# Nanobody variants against Paenibacillus ketopantoate hydroxymethyltransferase

An aspartate on a loop of Paenibacillus ketopantoate hydroxymethyltransferase meets both CDR1 and CDR3 of the nanobody examined here. Beside it, the target's strands present leucine, valine and tyrosine side chains. All structures and binding effects are computed estimates that await experimental confirmation.

Target sequence: MDQEILNDLALHLNSRITKVVLNGVYEITDFIVKEVTASTVVLNFLIPADDVSLVTLIEVKGDNLRISSKPVNVPITSDNLMLETFDITEVTN

Starting binder sequence: QLQLVESGGGLVQAGGSMRLSCAASRNIRNYYTGWHRQAPGKQRELVAKIELDDIDYADSVKGRFTISRDNTKNTVYLQMNSLKVEDTAVYYCAAEAILKEKEYWGQGTQVTVSS

This is the structural model for those sequences.
Amino acid sequence: MDQEILNDLALHLNSRITKVVLNGVYEITDFIVKEVTASTVVLNFLIPADDVSLVTLIEVKGDNLRISSKPVNVPITSDNLMLETFDITEVTN
Amino acid sequence: QLQLVESGGGLVQAGGSMRLSCAASRNIRNYYTGWHRQAPGKQRELVAKIELDDIDYADSVKGRFTISRDNTKNTVYLQMNSLKVEDTAVYYCAAEAILKEKEYWGQGTQVTVSS
Repeated sequence: MDQEILNDLALHLNSRITKVVLNGVYEITDFIVKEVTASTVVLNFLIPADDVSLVTLIEVKGDNLRISSKPVNVPITSDNLMLETFDITEVTN
Repeated sequence: QLQLVESGGGLVQAGGSMRLSCAASRNIRNYYTGWHRQAPGKQRELVAKIELDDIDYADSVKGRFTISRDNTKNTVYLQMNSLKVEDTAVYYCAAEAILKEKEYWGQGTQVTVSS
């Protein structure tokens, strides 16, 4: 599969992502980085310590769409920069 | 730090209407928000609150008061209709961060209902 088509798939995935949701309730829509590099979607976002003390679930979502769901255990004692990536690869046997 | 500033209070005749506004210093999407009031000699009591999709009112104001929020203006409103003398109080805007037990309060605005 050509790298150009893998890049197109990553661009489409990035276009479907609208927010990160923490612990099912806290919404982050202001990304520091939300971009595609080659076939990878890169999300960088801030979790403010003023608003959040512990993260137990990180979800990446779109409009009426759950893209990923990751259980975690991250105490927030200072503002925390988080990185989430989605790499689109071809599976070959 | 979130800052809350109430406005819109004053003197109103019984049976009248008044709208209170609470301006927040930043986006309040991830906050529970509400209005409380304190009459002279009484404890502060909840009037109305918005917690995610849930809106709740004190029994004494149901059907007369409406809480709403405009996220584009970072503002919470309290529409008060059919006002009674017993609604006379200082009204406070409150916000609580959803994922941290930290409350923020405004300075309050006086509402006086005359008969």

Numbering is sequential along each chain and follows no antibody scheme. Each design is compared with the reference, meaning the best design up to that point.

## L to N at position 99

This mutation leaves the nanobody a far weaker predicted binder. In the reference, CDR3 residue L99 nestles among target L22, N23, V25, Y26 and V52, while its backbone hydrogen-bonds to target S53. The variant cannot be placed reliably, so its contacts are unknown, but a polar amide probably suits this largely hydrophobic patch poorly.

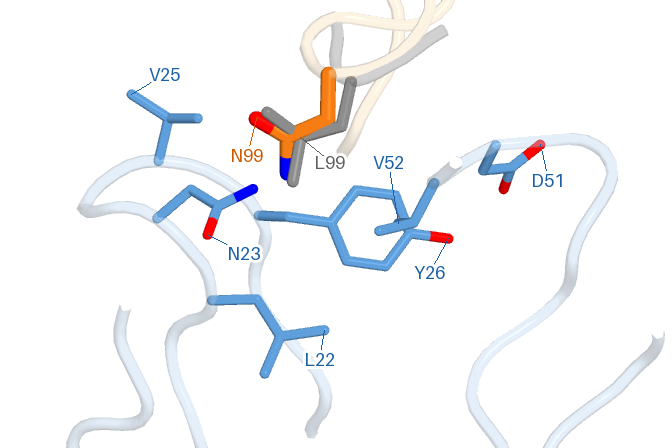
L to N at position 99, with the old side chain gray, the new one orange, and target L22, N23, V25, Y26, D51 and V52 blue. Each close-up shows one of several predicted models, with close polar atoms joined by dashes; the text goes by what most predictions agree on, which may be fewer bonds.

## N to L at position 30

This variant is predicted to bind far more weakly than the reference. N30, in CDR1, lies against target Y26 and E27 and hydrogen-bonds to the E27 backbone. A leucine side chain cannot form that bond, which may explain why no dependable binding mode emerges.

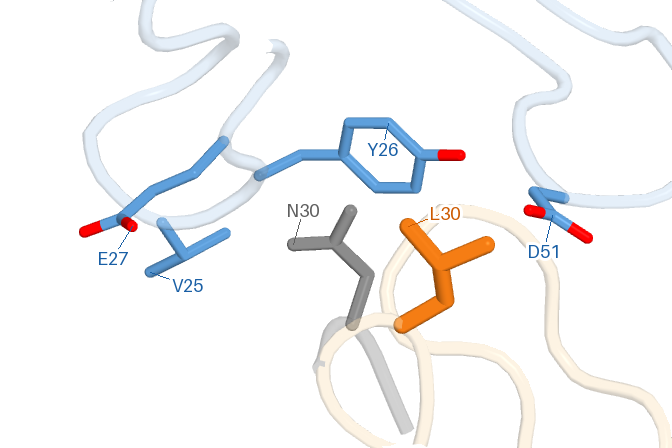
N to L at position 30, overlaid on the reference pose, with target V25, Y26, E27 and D51.

## L to M at position 99

In the computational screen, this mutation is predicted to weaken binding. Methionine remains hydrophobic, but the variant's placement is uncertain. The patch around target V25 and Y26 may need leucine's branched shape as well as its nonpolar character.

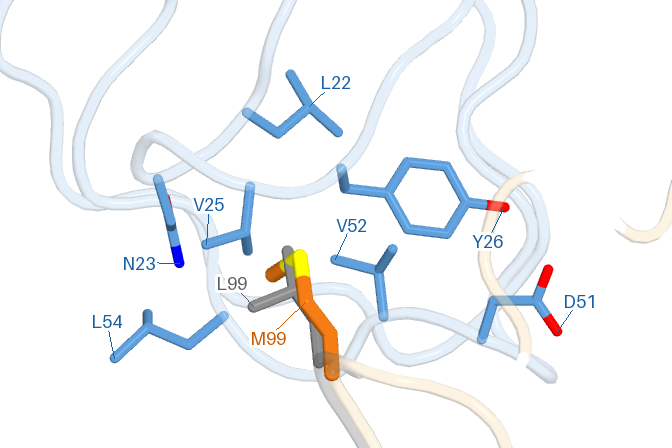
L to M at position 99, with target L22, N23, V25, Y26, D51, V52 and L54.

## K to H at position 100

The model suggests that this mutation leaves affinity lower than before. CDR3 residue K100 runs along target D50 and D51, pairs its backbone with that of D51, and hydrogen-bonds to the A49 backbone. Histidine keeps the D50 and D51 contacts and adds V52 and S53, but loses the A49 bond. That loss, along with reduced positive charge beside an acidic loop, plausibly outweighs the added packing.

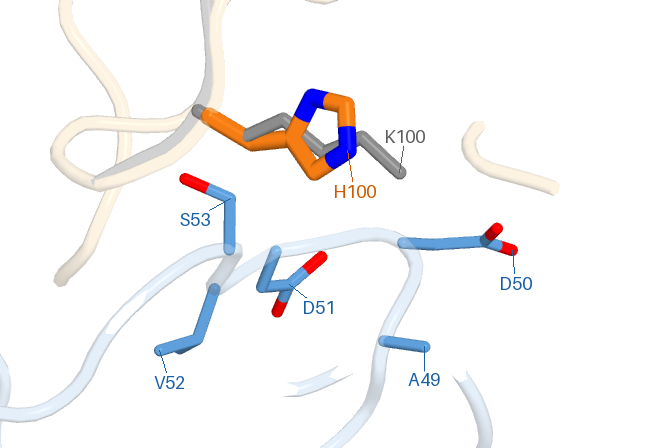
K to H at position 100, with target residues A49 through S53.

## L to W at position 52

According to the model, this mutation likely diminishes binding. Binder L52, in CDR2, has no consistent target contact in the reference, whereas tryptophan reaches target V25. The added contact does not explain the decline.

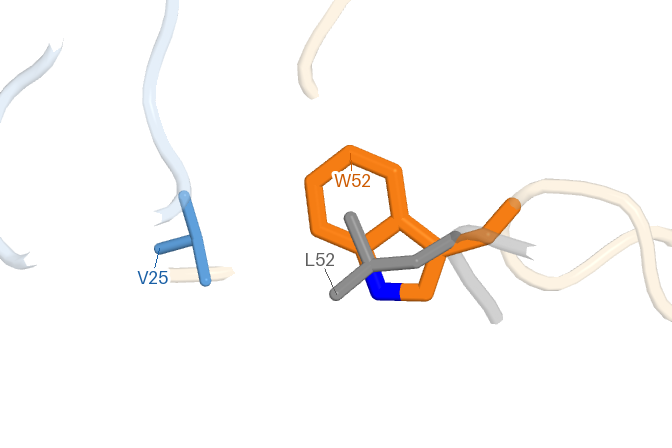
L to W at position 52, with target V25.

## I to L at position 98

Put simply, this mutation is expected to make the binder hold the target more tightly. Both isomers rest against target V25 from CDR3. Elsewhere, binder R29 exchanges its hydrogen bond to target T29 for a salt bridge with E27, and binder Y104 gains a hydrogen bond to target D51. Moving the side-chain branch away from the backbone may let the loop settle more comfortably. This design becomes the reference.

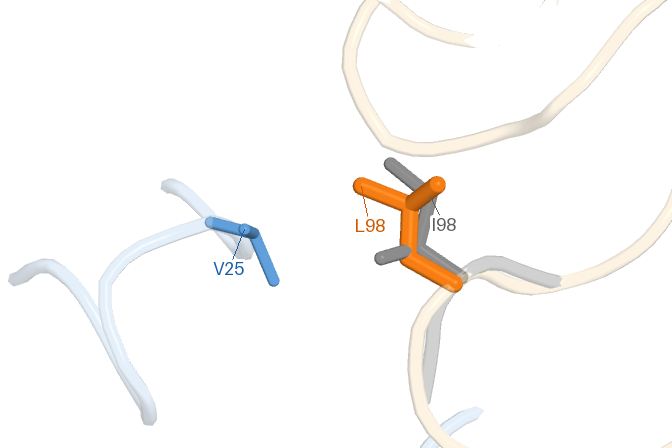
I to L at position 98, with target V25.

## L to H at position 99

This mutation yields a much weaker binder in the prediction. The packing of binder L99 between the target's strands and loop gives way to an unresolved pose. A flat, polar imidazole is presumably a poor substitute for an aliphatic group here.

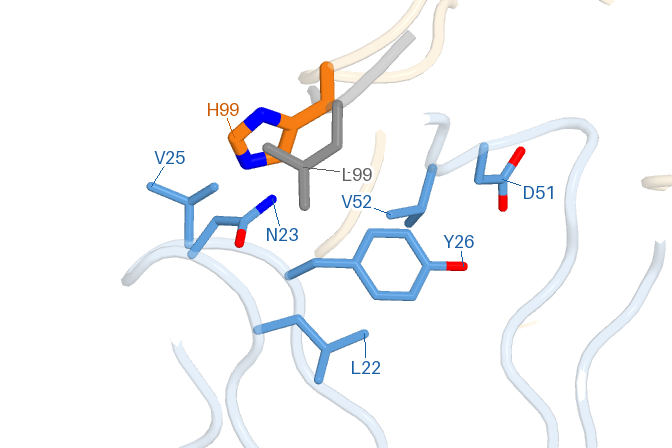
L to H at position 99, with target L22, N23, V25, Y26, D51 and V52.

## A to P at position 97

The proline variant is a stronger predicted binder than the reference. Like alanine, it sits against target D51. Binder R29 returns from target E27 to T29, and binder Y104 loses its hydrogen bonds to target D51 and the D50 backbone. These contacts do not account for the gain, although proline may stiffen CDR3 in a suitable shape. The mutation is carried forward alongside L98.

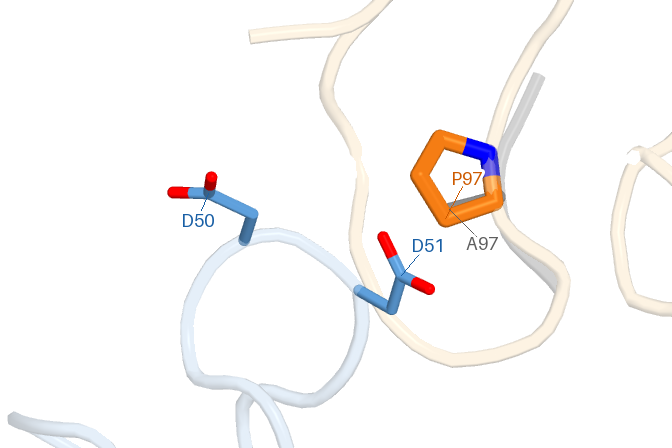
A to P at position 97, with target D50 and D51.

## L to P at position 98

The screen predicts that this mutation weakens binding. Proline keeps leucine's contact with target V25 and adds Y26, and binder R29 regains its salt bridge with target E27. However, binder K100 loses its backbone bond to target D51 and its contact with V52. Consecutive prolines may pull CDR3 out of alignment with the target loop.

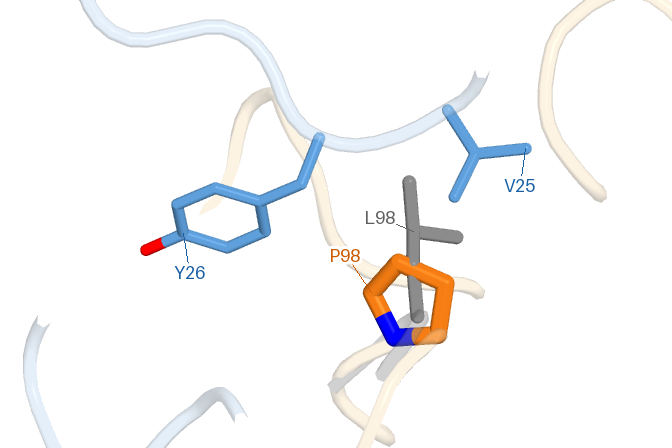
L to P at position 98, with target V25 and Y26.

## Y to F at position 31

Modelled affinity is higher after this mutation. Y31, in CDR1, leans on target D51 and hydrogen-bonds to it, whereas phenylalanine lacks the hydroxyl and only grazes D51. The bond is apparently dispensable, though the contacts leave the improvement unexplained. F31 joins P97 and L98 in the reference.

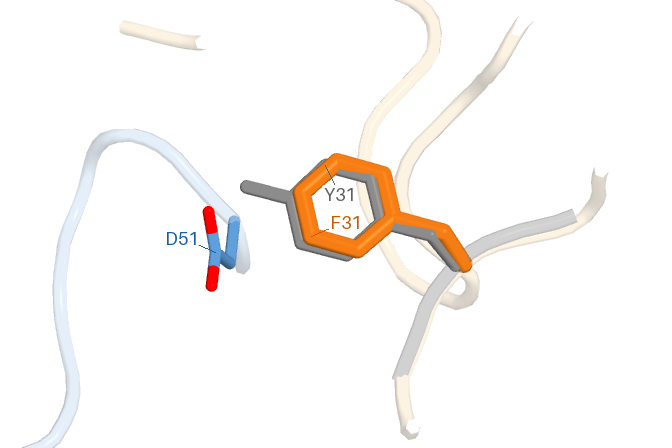
Y to F at position 31, with target D51.

## L to F at position 99

From the model's results, this mutation likely diminishes binding sharply. No trustworthy pose is found for the variant. Phenylalanine is hydrophobic, but its rigid ring may be too large for the space leucine occupies among target L22, V25, Y26 and V52.

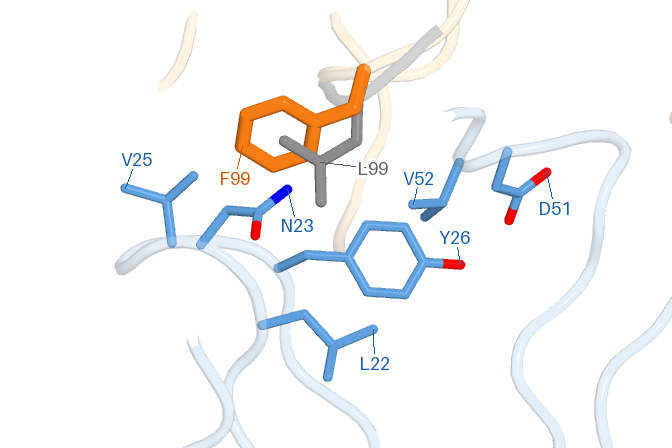
L to F at position 99, with target L22, N23, V25, Y26, D51 and V52.

## L to K at position 99

In short, this mutation is predicted to make the binder stick far less tightly. The variant's contacts cannot be assigned with confidence. Although acidic target residues lie nearby, leucine's own surroundings are mostly nonpolar, and burying a charge there is probably costly.

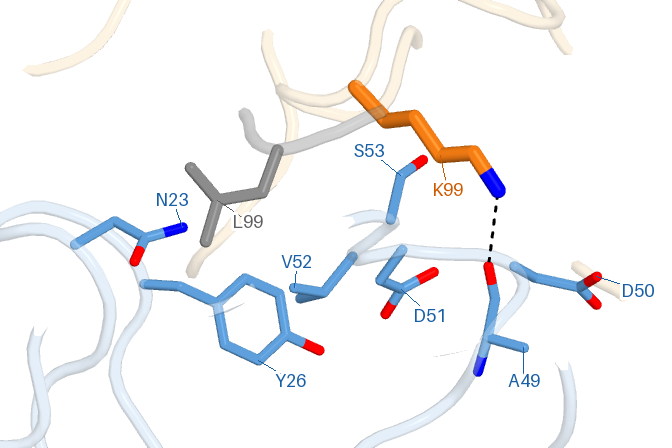
L to K at position 99, with target N23, Y26 and A49 through S53.

## K to Y at position 100

This mutation leaves a weaker binder by computation. Tyrosine preserves lysine's packing along target D50, D51 and V52 and the backbone bond to D51, and it also reaches S53. It gives up the A49 hydrogen bond and the positive charge, which aromatic packing apparently does not replace.

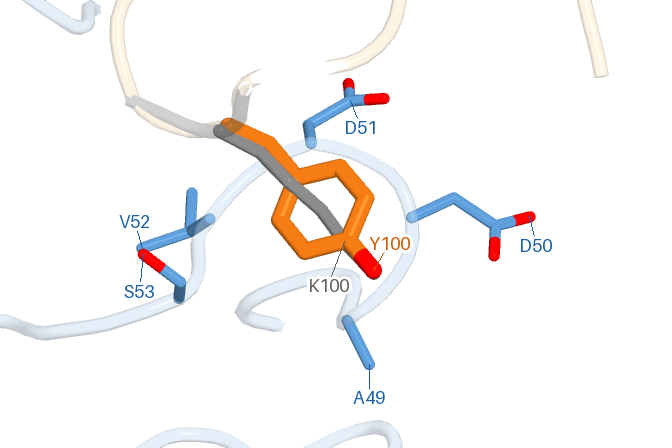
K to Y at position 100, with target residues A49 through S53.

## R to H at position 29

This variant is about equal to the reference in predicted binding. In CDR1, arginine hydrogen-bonds to target T29, while histidine instead touches and hydrogen-bonds to target E27. One polar contact seems to compensate for the other, and the reference keeps R29.

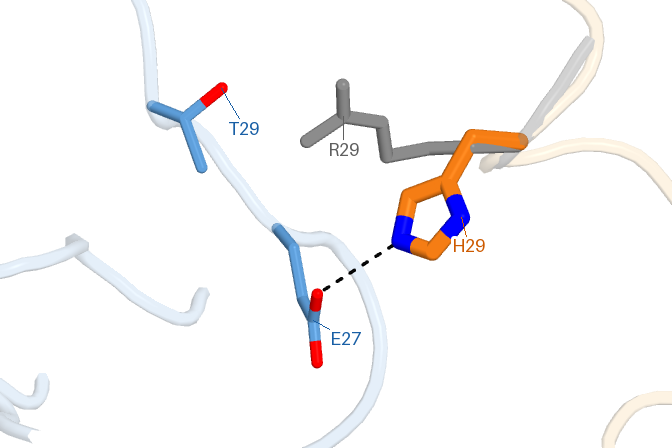
R to H at position 29, with target E27 and T29.

## L to T at position 99

In the screen, this mutation is predicted to weaken binding greatly. The variant has no well-defined placement on the target. Threonine is shorter and more polar than leucine, and probably cannot fill the space between target L22, V25, Y26 and V52.

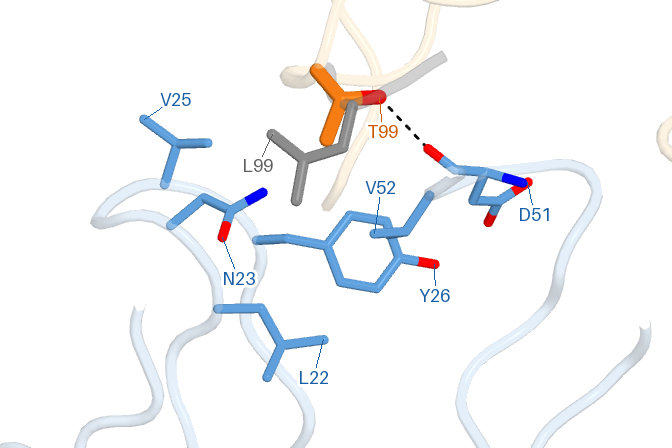
L to T at position 99, with target L22, N23, V25, Y26, D51 and V52.

## K to H at position 100, alongside F31, P97 and L98

The model suggests that this mutation lowers affinity in the updated reference too. Histidine retains the contacts with target D50, D51 and V52 and adds S53, but again loses the A49 backbone bond. The preference for lysine thus persists across both backgrounds.

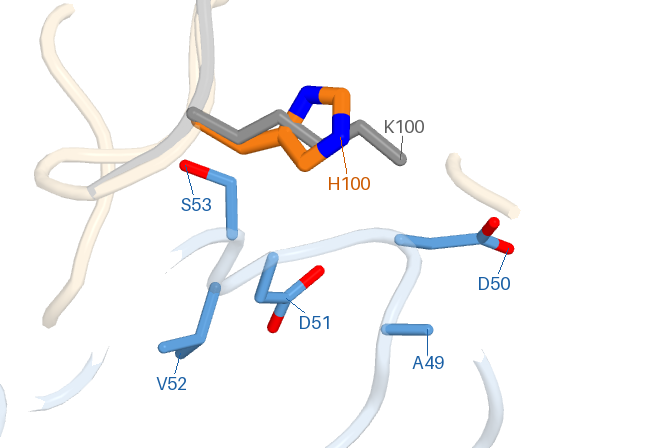
K to H at position 100, with target A49, D50, D51, V52 and S53.

## The combined mutations at positions 31, 97 and 98

The highest-ranked design carries Y to F at position 31, A to P at position 97 and I to L at position 98. It is predicted to bind far better than the start, and its interface is modelled with confidence.

Final binder sequence: QLQLVESGGGLVQAGGSMRLSCAASRNIRNFYTGWHRQAPGKQRELVAKIELDDIDYADSVKGRFTISRDNTKNTVYLQMNSLKVEDTAVYYCAAEPLLKEKEYWGQGTQVTVSS

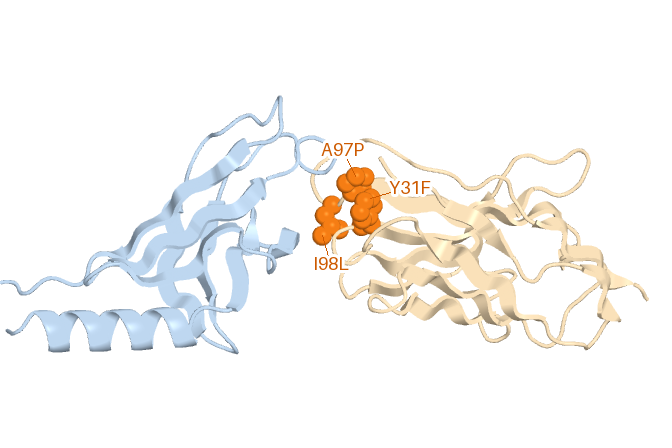
The whole final complex, with the target pale blue, the binder pale orange, and side chains that differ from the start shown as orange spheres.

## What the predictions favor

The predictions favor a binder anchored by leucine at position 99, with its side chain in the patch formed by target L22, N23, V25, Y26 and V52 and its backbone bonded to S53. Every replacement tested fares worse, methionine less severely than the polar, charged or aromatic ones. Around this anchor, they favor side chains that hydrogen-bond to the target backbone: asparagine at binder position 30 for target E27, and lysine at position 100 for target A49, beside the acidic D50 and D51.

At the supporting binder positions, proline is preferred at 97, leucine at 98 and phenylalanine at 31, while 29 accepts arginine or histidine. Binder R26 forms a salt bridge with target D51 in both the starting and final designs, but its contribution is untested.

The changes to avoid in the binder are replacing L99 and introducing leucine at 30, histidine or tyrosine at 100, tryptophan at 52, or proline at 98 next to P97. Several of these add contacts yet lower predicted affinity, which suggests that this target rewards a close aliphatic fit and intact bonds to its backbone more than additional packing.